Engineer: The target is a chordate S100 protein: MSQLQAAMMAIIGVFRKNAGQDKTLNKTELKTLLETEFGDLLVNSKDKNAIDKVFKGLDRDGNGSVDFSEFVIMVAALSVAINDIR

The starting binder is a nanobody: QVQLVESGGGLVQAGGSLRLSCAASGFTNFILQDGWYRQAPGKQRELVAAIVLDLIILYGDSVKGRFTISRGNAKNTVYLQMNSLSVEDTAVYYCARLVLVYGPDGGAGLRFYWGQGTQVTVSS

In silico complex, binder last:
């Protein structure tokens, strides 16, 4: 398995570990995921409503859940910023 | 239709401060990132500060502790407060915004928008 394939499986694994039975994230599950995976970076944010804003932005149809496709968009945004700041 | 316009650049003495502003208009998409990039003569453009998903603020190592990125109440203005400036901070500073876009067939994508840049010159 290539290094890229392993990274993709890790992304899928993190999503599935946090998603509910319907294979989507609600706001609480997204919050837990962000705190677990990015907690050291979140120390710089004082906006307690920020997770709600991210959830609403990712949940395009407003159905109360974030699916894997929407999660990957978040991962891409973070990856772009981390890559550019180096 | 969408627009980013920087202001606040100029000439400043070393040790001084400047505050850059970026006025954003026409955006309706979900904003993934707001950032300030800079490009000095003969150098590649570099990201100096970014706000990602309203949650994470990142700074380049050369500006950490001196520069502060912030956003106005309605997300229409992005600021860069630059303190303790040195000659090495001389560059054109660009505001950039990364947004989520959907195509007509429902495909999702990411798109950067850029301002025209504002010159910052630090004299010794």
């Amino acid at each position: 398995m290539s290094q890229l394939q392993a990274a993709m499986m890790a992304i899928i694994g993190v999503f599935r570990k946090n998603a509910g039975q319907d294979k989507t994230l609600n706001k609480t599950e997204l919050k837990t995921l962000l705190e677990t995976e990015f907690g050291d970076l979140l120390v710089n944010s004082k906006d307690k409503n920020a997770i709600d804003k991210v959830f609403k932005g990712l949940d395009r149809d407003g159905n109360g859940s974030v699916d894997f496709s929407e999660f990957v968009i978040m991962v891409a945004a973070l990856s772009v910023a981390i890559n550019d700041i180096r | 239709q969408v627009q980013l316009v920087e202001s606040g650049g100029g000439l400043v003495q070393a040790g001084g401060s400047l505050r850059l502003s970026c006025a954003a208009s026409g955006f309706t998409n979900f904003i993934l990132q707001d950032g300030w990039y800079r490009q000095a003569p003969g150098k590649q453009r570099e990201l100096v500060a970014a706000i990602v998903l309203d949650l994470i603020i990142l700074y380049g190592d050369s500006v950490k502790g001196r520069f502060t990125i912030s956003r106005g109440n309605a997300k229409n203005t992005v600021y860069l407060q630059m303190n303790s400036l040195s000659v090495e901070d001389t560059a054109v500073y660009y505001c950039a915004r990364l947004v989520l876009v959907y195509g007509p067939d429902g495909g999702a994508g990411l798109r950067f928008y850029w301002g025209q840049g504002t010159q910052v010159t630090v004299s010794s």

How does it sit?

Analyst: All structures and outcomes here are computed predictions, not measurements. Numbering runs sequentially along each chain, without an antibody scheme.

The interface is largely hydrophobic. In the binder's CDR2, V52, L53, L55, I56 and L58 cover a surface that includes target L41, V54, M74 and L78. CDR1 meets target G57, I73, A77 and A81, while CDR3 reaches target R60, I73, A76 and V80. From the framework, Y37 hydrogen-bonds to target D84, and L47 rests against target D84 and I85.

Engineer: Binder L58, in CDR2, touches target L41, A81, I82 and I85. Does L58V disrupt the association?

Analyst: Yes, predicted association is weaker, so the starting design remains our reference, the best so far. Valine keeps only target I85 and is probably too short to span this hydrophobic patch.

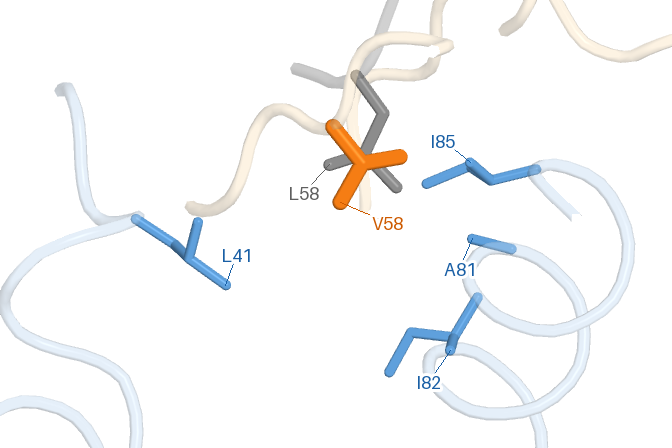
L58V beside target L41, A81, I82 and I85, with the old side chain gray, the new one orange and target residues blue. Dashes in these pictures mark polar contacts in a single prediction; some don't hold up in repeat predictions, and the text doesn't count them.

Engineer: L32, in CDR1, lies against target I73 and A77. Is it true, as my colleague thinks, that L32W binds more poorly than the reference?

Analyst: Yes, it is predicted to bind far more poorly. The candidate has no reliable placement on the target, so I can only infer that tryptophan's double ring is too bulky here.

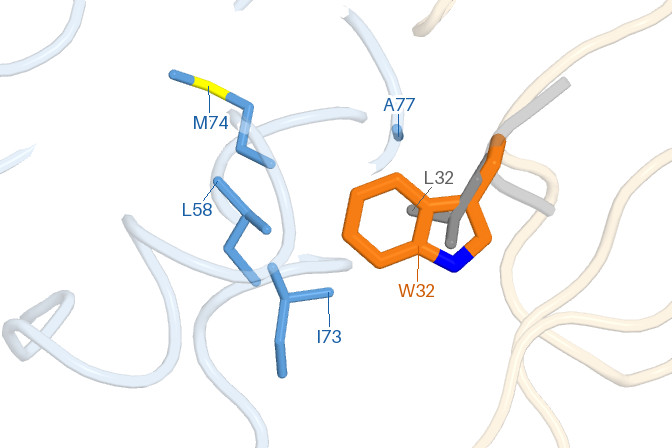
L32W with target L58, I73, M74 and A77.

Engineer: L53, in CDR2, contacts target V54 and M74. Describe the change in predicted affinity from L53Y.

Analyst: Predicted affinity falls. Tyrosine keeps both contacts, adds target L58 and hydrogen-bonds to the target M74 backbone, while binder L98 gains target A77. Those gains don't explain the loss; burying a larger, more polar group may carry a cost.

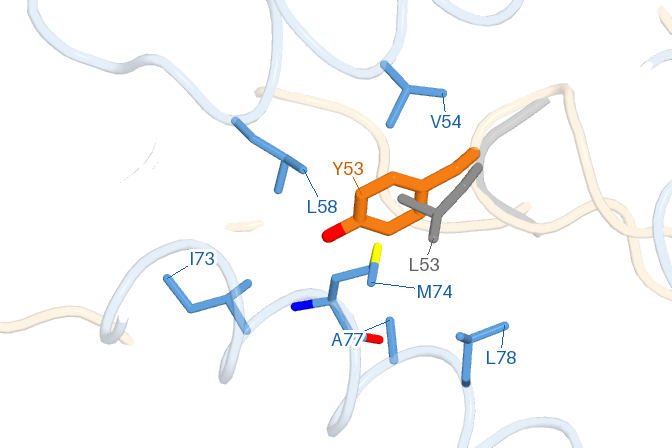
L53Y among target V54, L58, M74 and L78.

Engineer: Does L53D, replacing that same leucine against target V54 and M74, disrupt association?

Analyst: Yes, severely in the prediction, and no dependable binding arrangement emerges. A carboxylate would likely shed water without finding a partner among these nonpolar side chains. The reference keeps leucine.

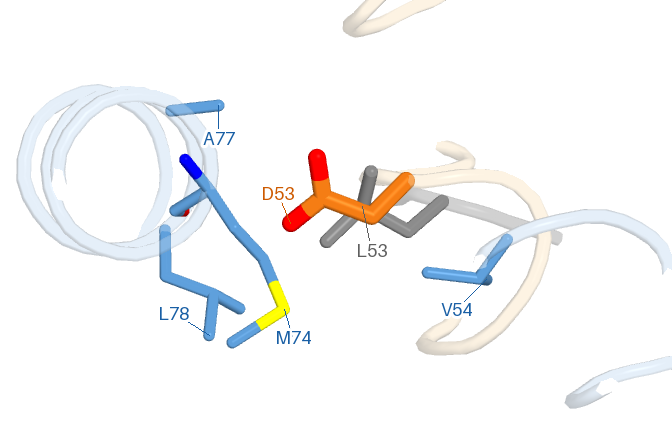
L53D with target V54, M74, A77 and L78.

Engineer: I57, in CDR2, only grazes target N44. My colleague expects I57L to weaken binding. What is your opinion?

Analyst: Predicted binding is comparable, so I57 stays. The leucine touches target V43 and makes a backbone-to-backbone hydrogen bond with target L41. That bond needs no particular side chain, and the two isomers seem to serve equally well.

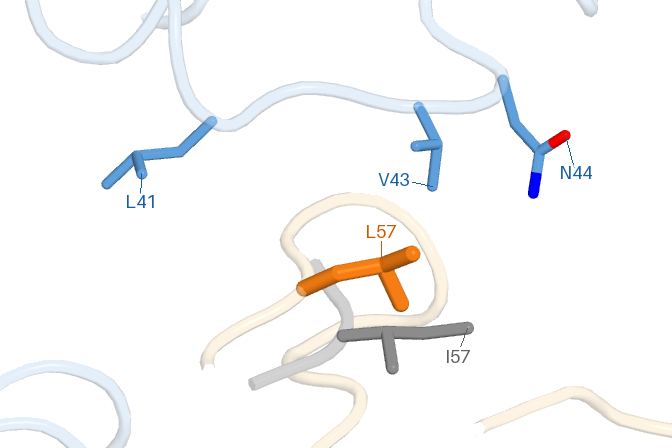
I57L near target L41, V43 and N44.

Engineer: L100, in CDR3, rests on target I73. What happens to predicted affinity with L100K?

Analyst: It rises, and this candidate becomes the reference. Lysine still touches target I73 and adds hydrogen bonds to the backbone of target G57 and L58; binder L98 also gains target A77. The lysine's hydrocarbon stem probably stands in for leucine while its amine reaches carbonyl oxygens that leucine cannot bond with.

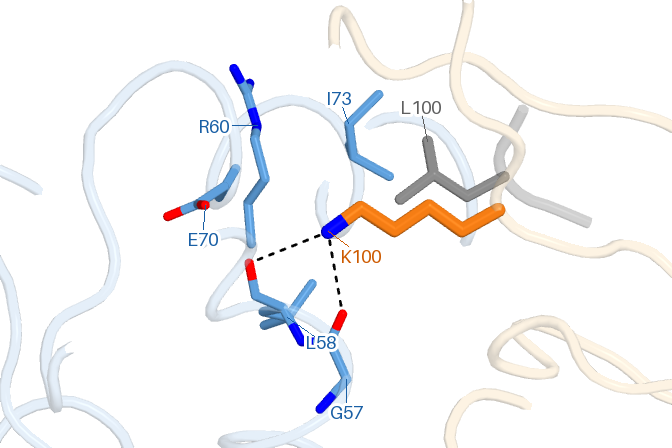
L100K with target G57, L58, R60, E70 and I73.

Engineer: D54, in CDR2, has a backbone hydrogen bond to target N44. Does D54E disrupt association?

Analyst: No, predicted association is promoted, and E54 joins the reference. Glutamate lies along target A50, K53 and V54, although binder L55 loses target N44. The charge is unchanged, so the extra methylene probably helps by reaching this helix, perhaps with some attraction to target K53.

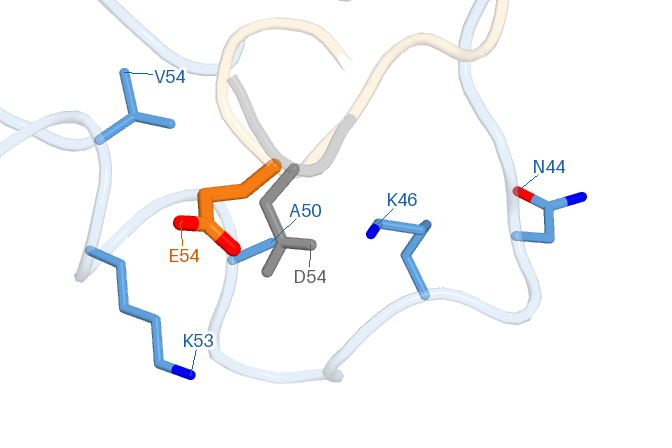
D54E beside target N44, A50, K53 and V54.

Engineer: G107, in CDR3, just brushes target R60. Does G107Q bind more poorly, as my colleague suspects?

Analyst: No, computed binding is similar, and the reference stands. Glutamine also just brushes target R60, while binder E54 loses target A50. The added side chain apparently finds no useful partner.

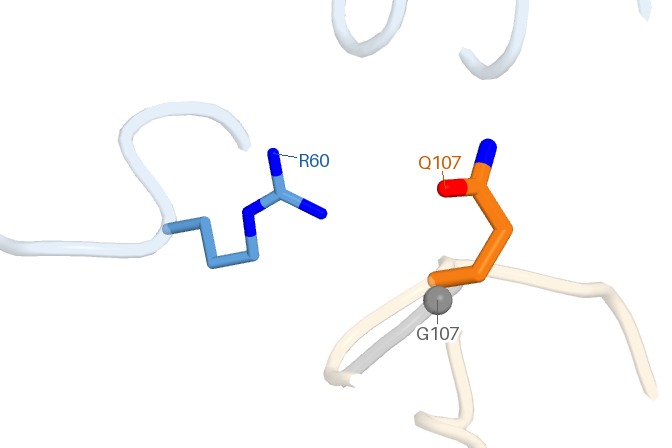
G107Q near target R60.

Engineer: V99, in CDR3, makes no lasting contact with the target. Describe the effect of V99T on predicted affinity.

Analyst: It holds steady, and V99 stays. Threonine makes no lasting contact either, which probably explains why this similarly sized substitution matters little.

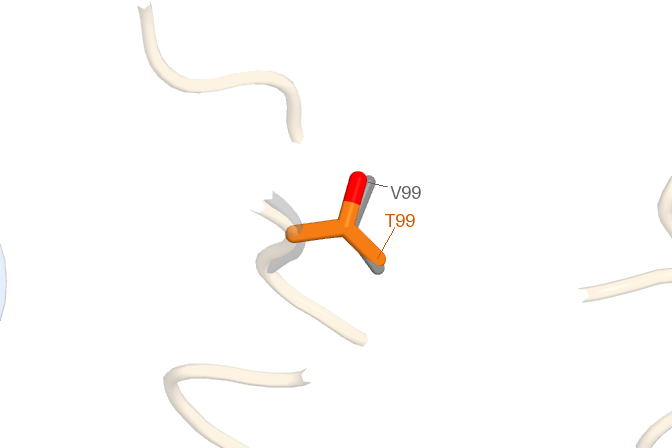
V99T, with no target residue close enough to draw.

Engineer: Binder K100 bonds to the backbone of target G57 and L58 and touches target I73. With E54 now present, does K100L disrupt association?

Analyst: Yes, modelled association weakens. Leucine keeps target I73 but loses the hydrogen bonds. Binder L98 also loses target A77, while binder F30 gains target L58. This supports the idea that lysine's advantage lies in its amine.

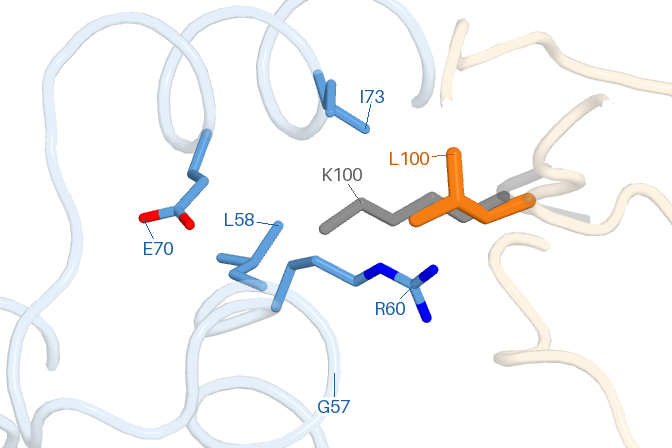
K100L with target G57, L58, R60, E70 and I73.

Engineer: K100R replaces the same backbone-bonding lysine. Is my colleague justified in expecting poorer binding?

Analyst: Yes, the prediction agrees, so K100 stays. Arginine retains target I73 and the bond to target L58, but lacks the bond to target G57 and sits near positively charged target R60. Repulsion and altered geometry plausibly outweigh new contacts from binder F30 to target L58 and binder L110 to target I73.

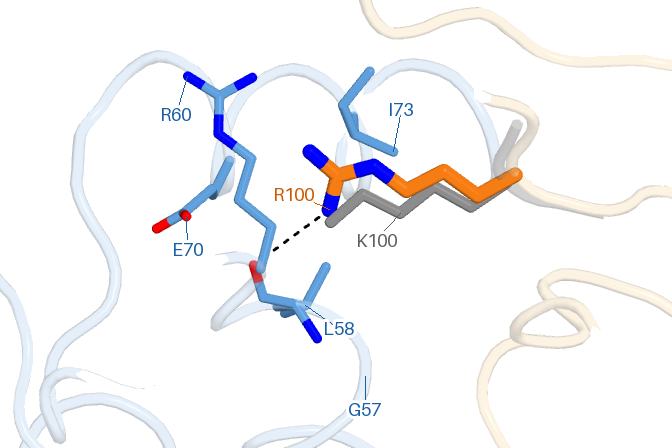
K100R among target G57, L58, R60, E70 and I73.

Engineer: G106, in CDR3, makes a backbone hydrogen bond to target R60. How does predicted affinity change with G106E?

Analyst: It falls. Glutamate finds no stable contact, even with oppositely charged target R60. Binder K100 loses its bond to target G57, though binder F30 gains target L58. Glycine may permit a loop shape that supports both of the lost hydrogen bonds.

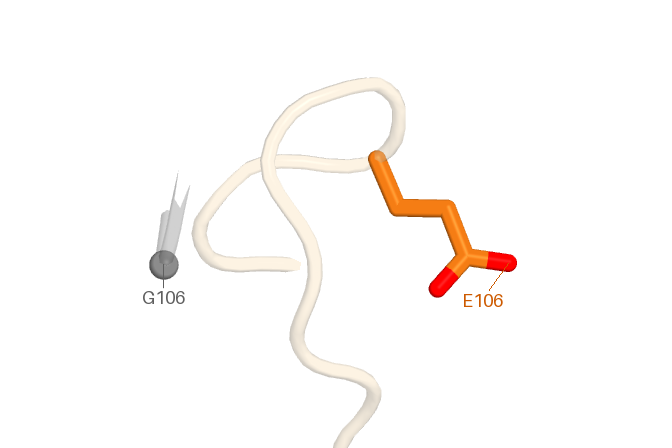
G106E, with the old binder laid onto the new pose and no target residue close enough to draw.

Engineer: F30, in CDR1, currently lies against target V54 and G57. Does F30L disrupt association?

Analyst: Yes, association is predicted to suffer. Leucine touches target G57 and L58 but leaves target V54. Binder L32 and A108 lose target I73, and binder E54 loses target V54, while binder L55 regains target N44. A flat ring may cover the surface at target G57 better and help seat the other loops.

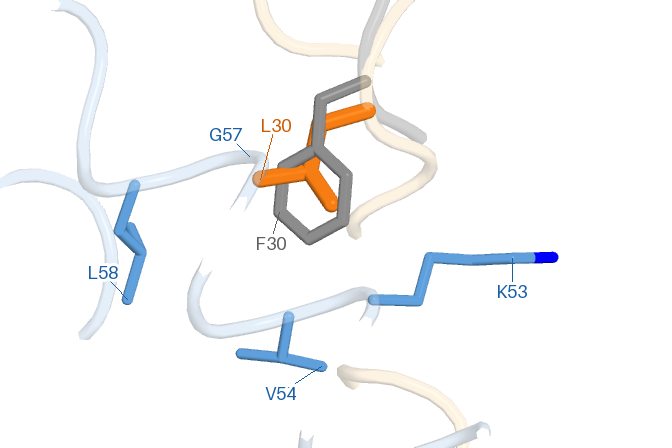
F30L beside target K53, V54, G57 and L58.

Engineer: Binder L32 still contacts target I73 and A77. My colleague thinks L32F binds more poorly than the reference. Do you agree?

Analyst: No, it is predicted to bind more strongly, and F32 is carried forward. It keeps both contacts and adds target L58. Elsewhere, binder V52 gains target A81, binder L55 gains target N44, and binder L110 takes over target I73 from binder K100 and A108. Given the tryptophan result, this site seems to have room for one ring but not two.

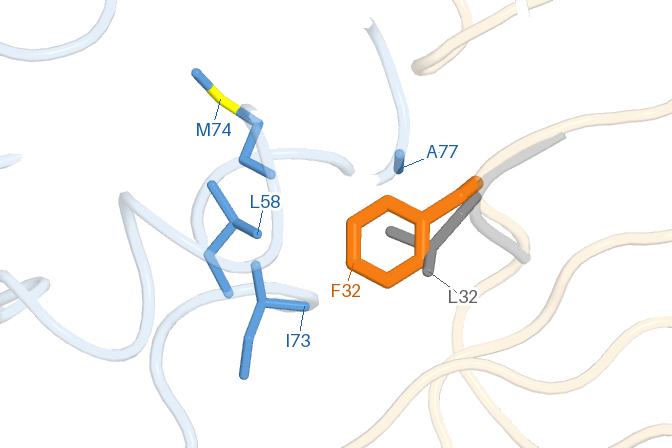
L32F with target L58, I73, M74 and A77.

Engineer: A108, in CDR3, now hardly reaches target I73. Describe the change in predicted affinity from A108P.

Analyst: It is about level, so alanine stays. Proline contacts target S69 and I73, and binder F32 gains target M74, but binder L55 loses target N44 and V54. The gains and losses may cancel.

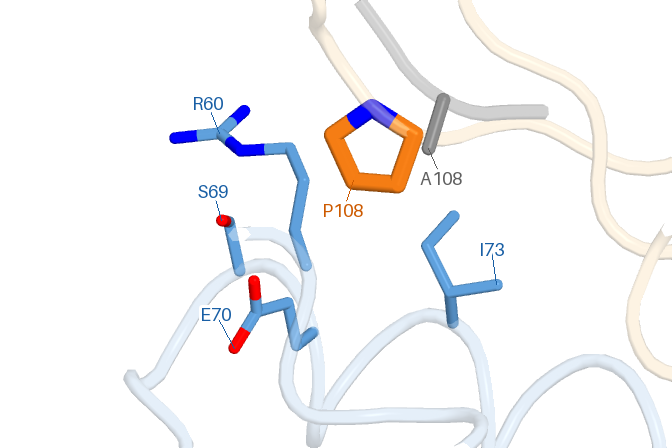
A108P near target R60, S69, E70 and I73.

Engineer: Returning to binder F30, against target V54 and G57, does F30Y disrupt association?

Analyst: No, predicted association is essentially unaffected, and F30 stays. Tyrosine keeps both contacts and adds target K53; binder L98 gains target V80, while binder L55 loses target V54. Taken with the leucine result, this suggests that the ring matters and the hydroxyl adds little.

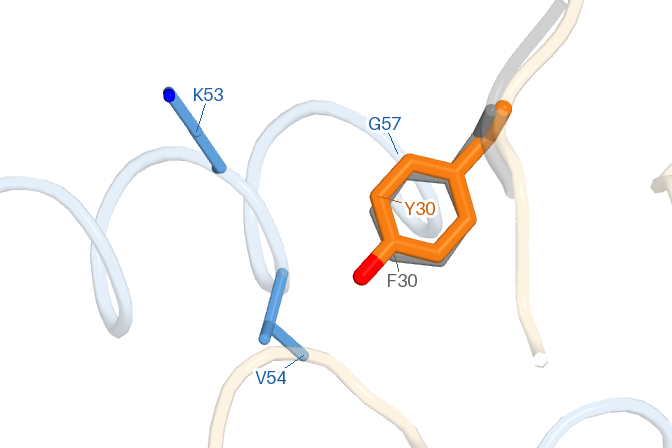
F30Y beside target K53, V54 and G57.

Engineer: L110, in CDR3, nestles against target I73, A76 and A77. Is L110Y a poorer binder, as my colleague believes?

Analyst: Yes, predicted binding is far poorer. Tyrosine retains only target A77, while binder F32 loses target L58 and binder V52 loses target A81. The long, rigid ring probably cannot settle against this helix as leucine does, and so disturbs packing in the other loops.

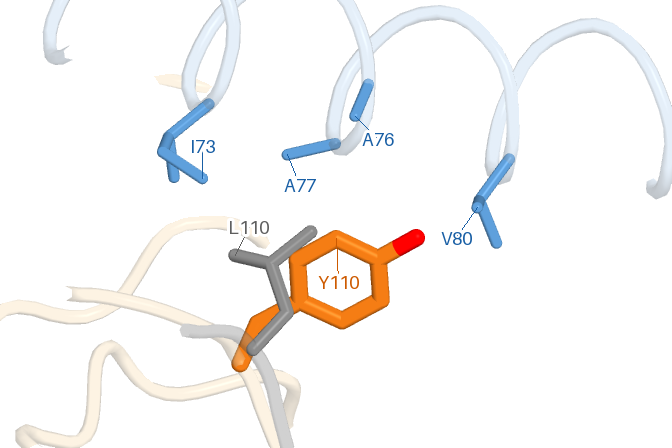
L110Y with target I73, A76, A77 and V80.

Engineer: Q33, in CDR1, now has only a glancing contact with target A81. What does Q33M do to predicted affinity?

Analyst: It rises, making this candidate the reference. Methionine settles against target A81, and binder L98 gains target V80. A flexible nonpolar side chain likely suits alanine's methyl group better than a polar amide does.

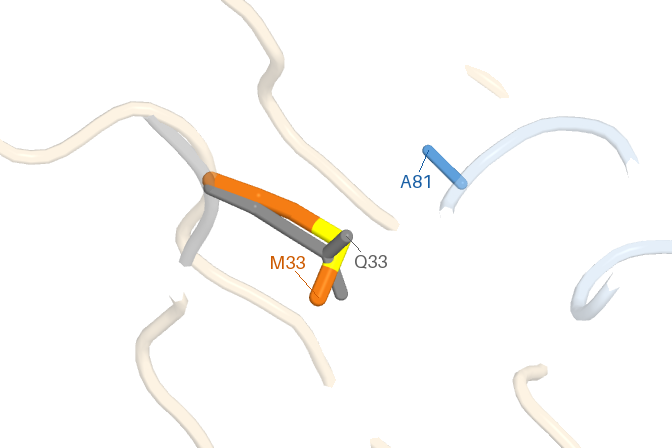
Q33M beside target A81.

Engineer: Which design is best overall?

Analyst: The one carrying L32F, Q33M, D54E and L100K: QVQLVESGGGLVQAGGSLRLSCAASGFTNFIFMDGWYRQAPGKQRELVAAIVLELIILYGDSVKGRFTISRGNAKNTVYLQMNSLSVEDTAVYYCARLVKVYGPDGGAGLRFYWGQGTQVTVSS

It ranks far above the start, and its interface is predicted with confidence.

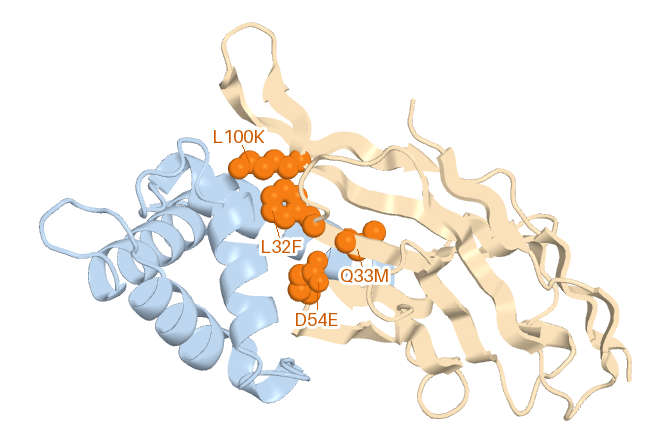
The whole final complex, with the target pale blue, the binder pale orange and side chains that differ from the start as orange spheres.

Engineer: What does this target want from a binder?

Analyst: The predictions favor closely fitted hydrophobic side chains over the target helix running from I73 to I85. On the binder, that means phenylalanine at 32, methionine at 33, and leucine at 53, 58 and 110, with an aromatic ring at 30 over target V54 and G57. Binder Y37, L47, V52, L55, I56 and F112 also line the interface, though no substitution tests them.

Around that core, they favor lysine at binder 100 to bond with the target backbone, glutamate at binder 54 to reach target A50 and K53, and glycine at binder 106 beside target R60. Binder positions 57, 99, 107 and 108 tolerate the substitutions tried, without benefit.

They weigh most heavily against excess bulk or charge in the core, as in L32W, L110Y and L53D. They also disfavor shrinking binder F30 or L58, and placing arginine at binder 100 near target R60. As L53Y illustrates, additional contacts alone do not ensure stronger predicted binding.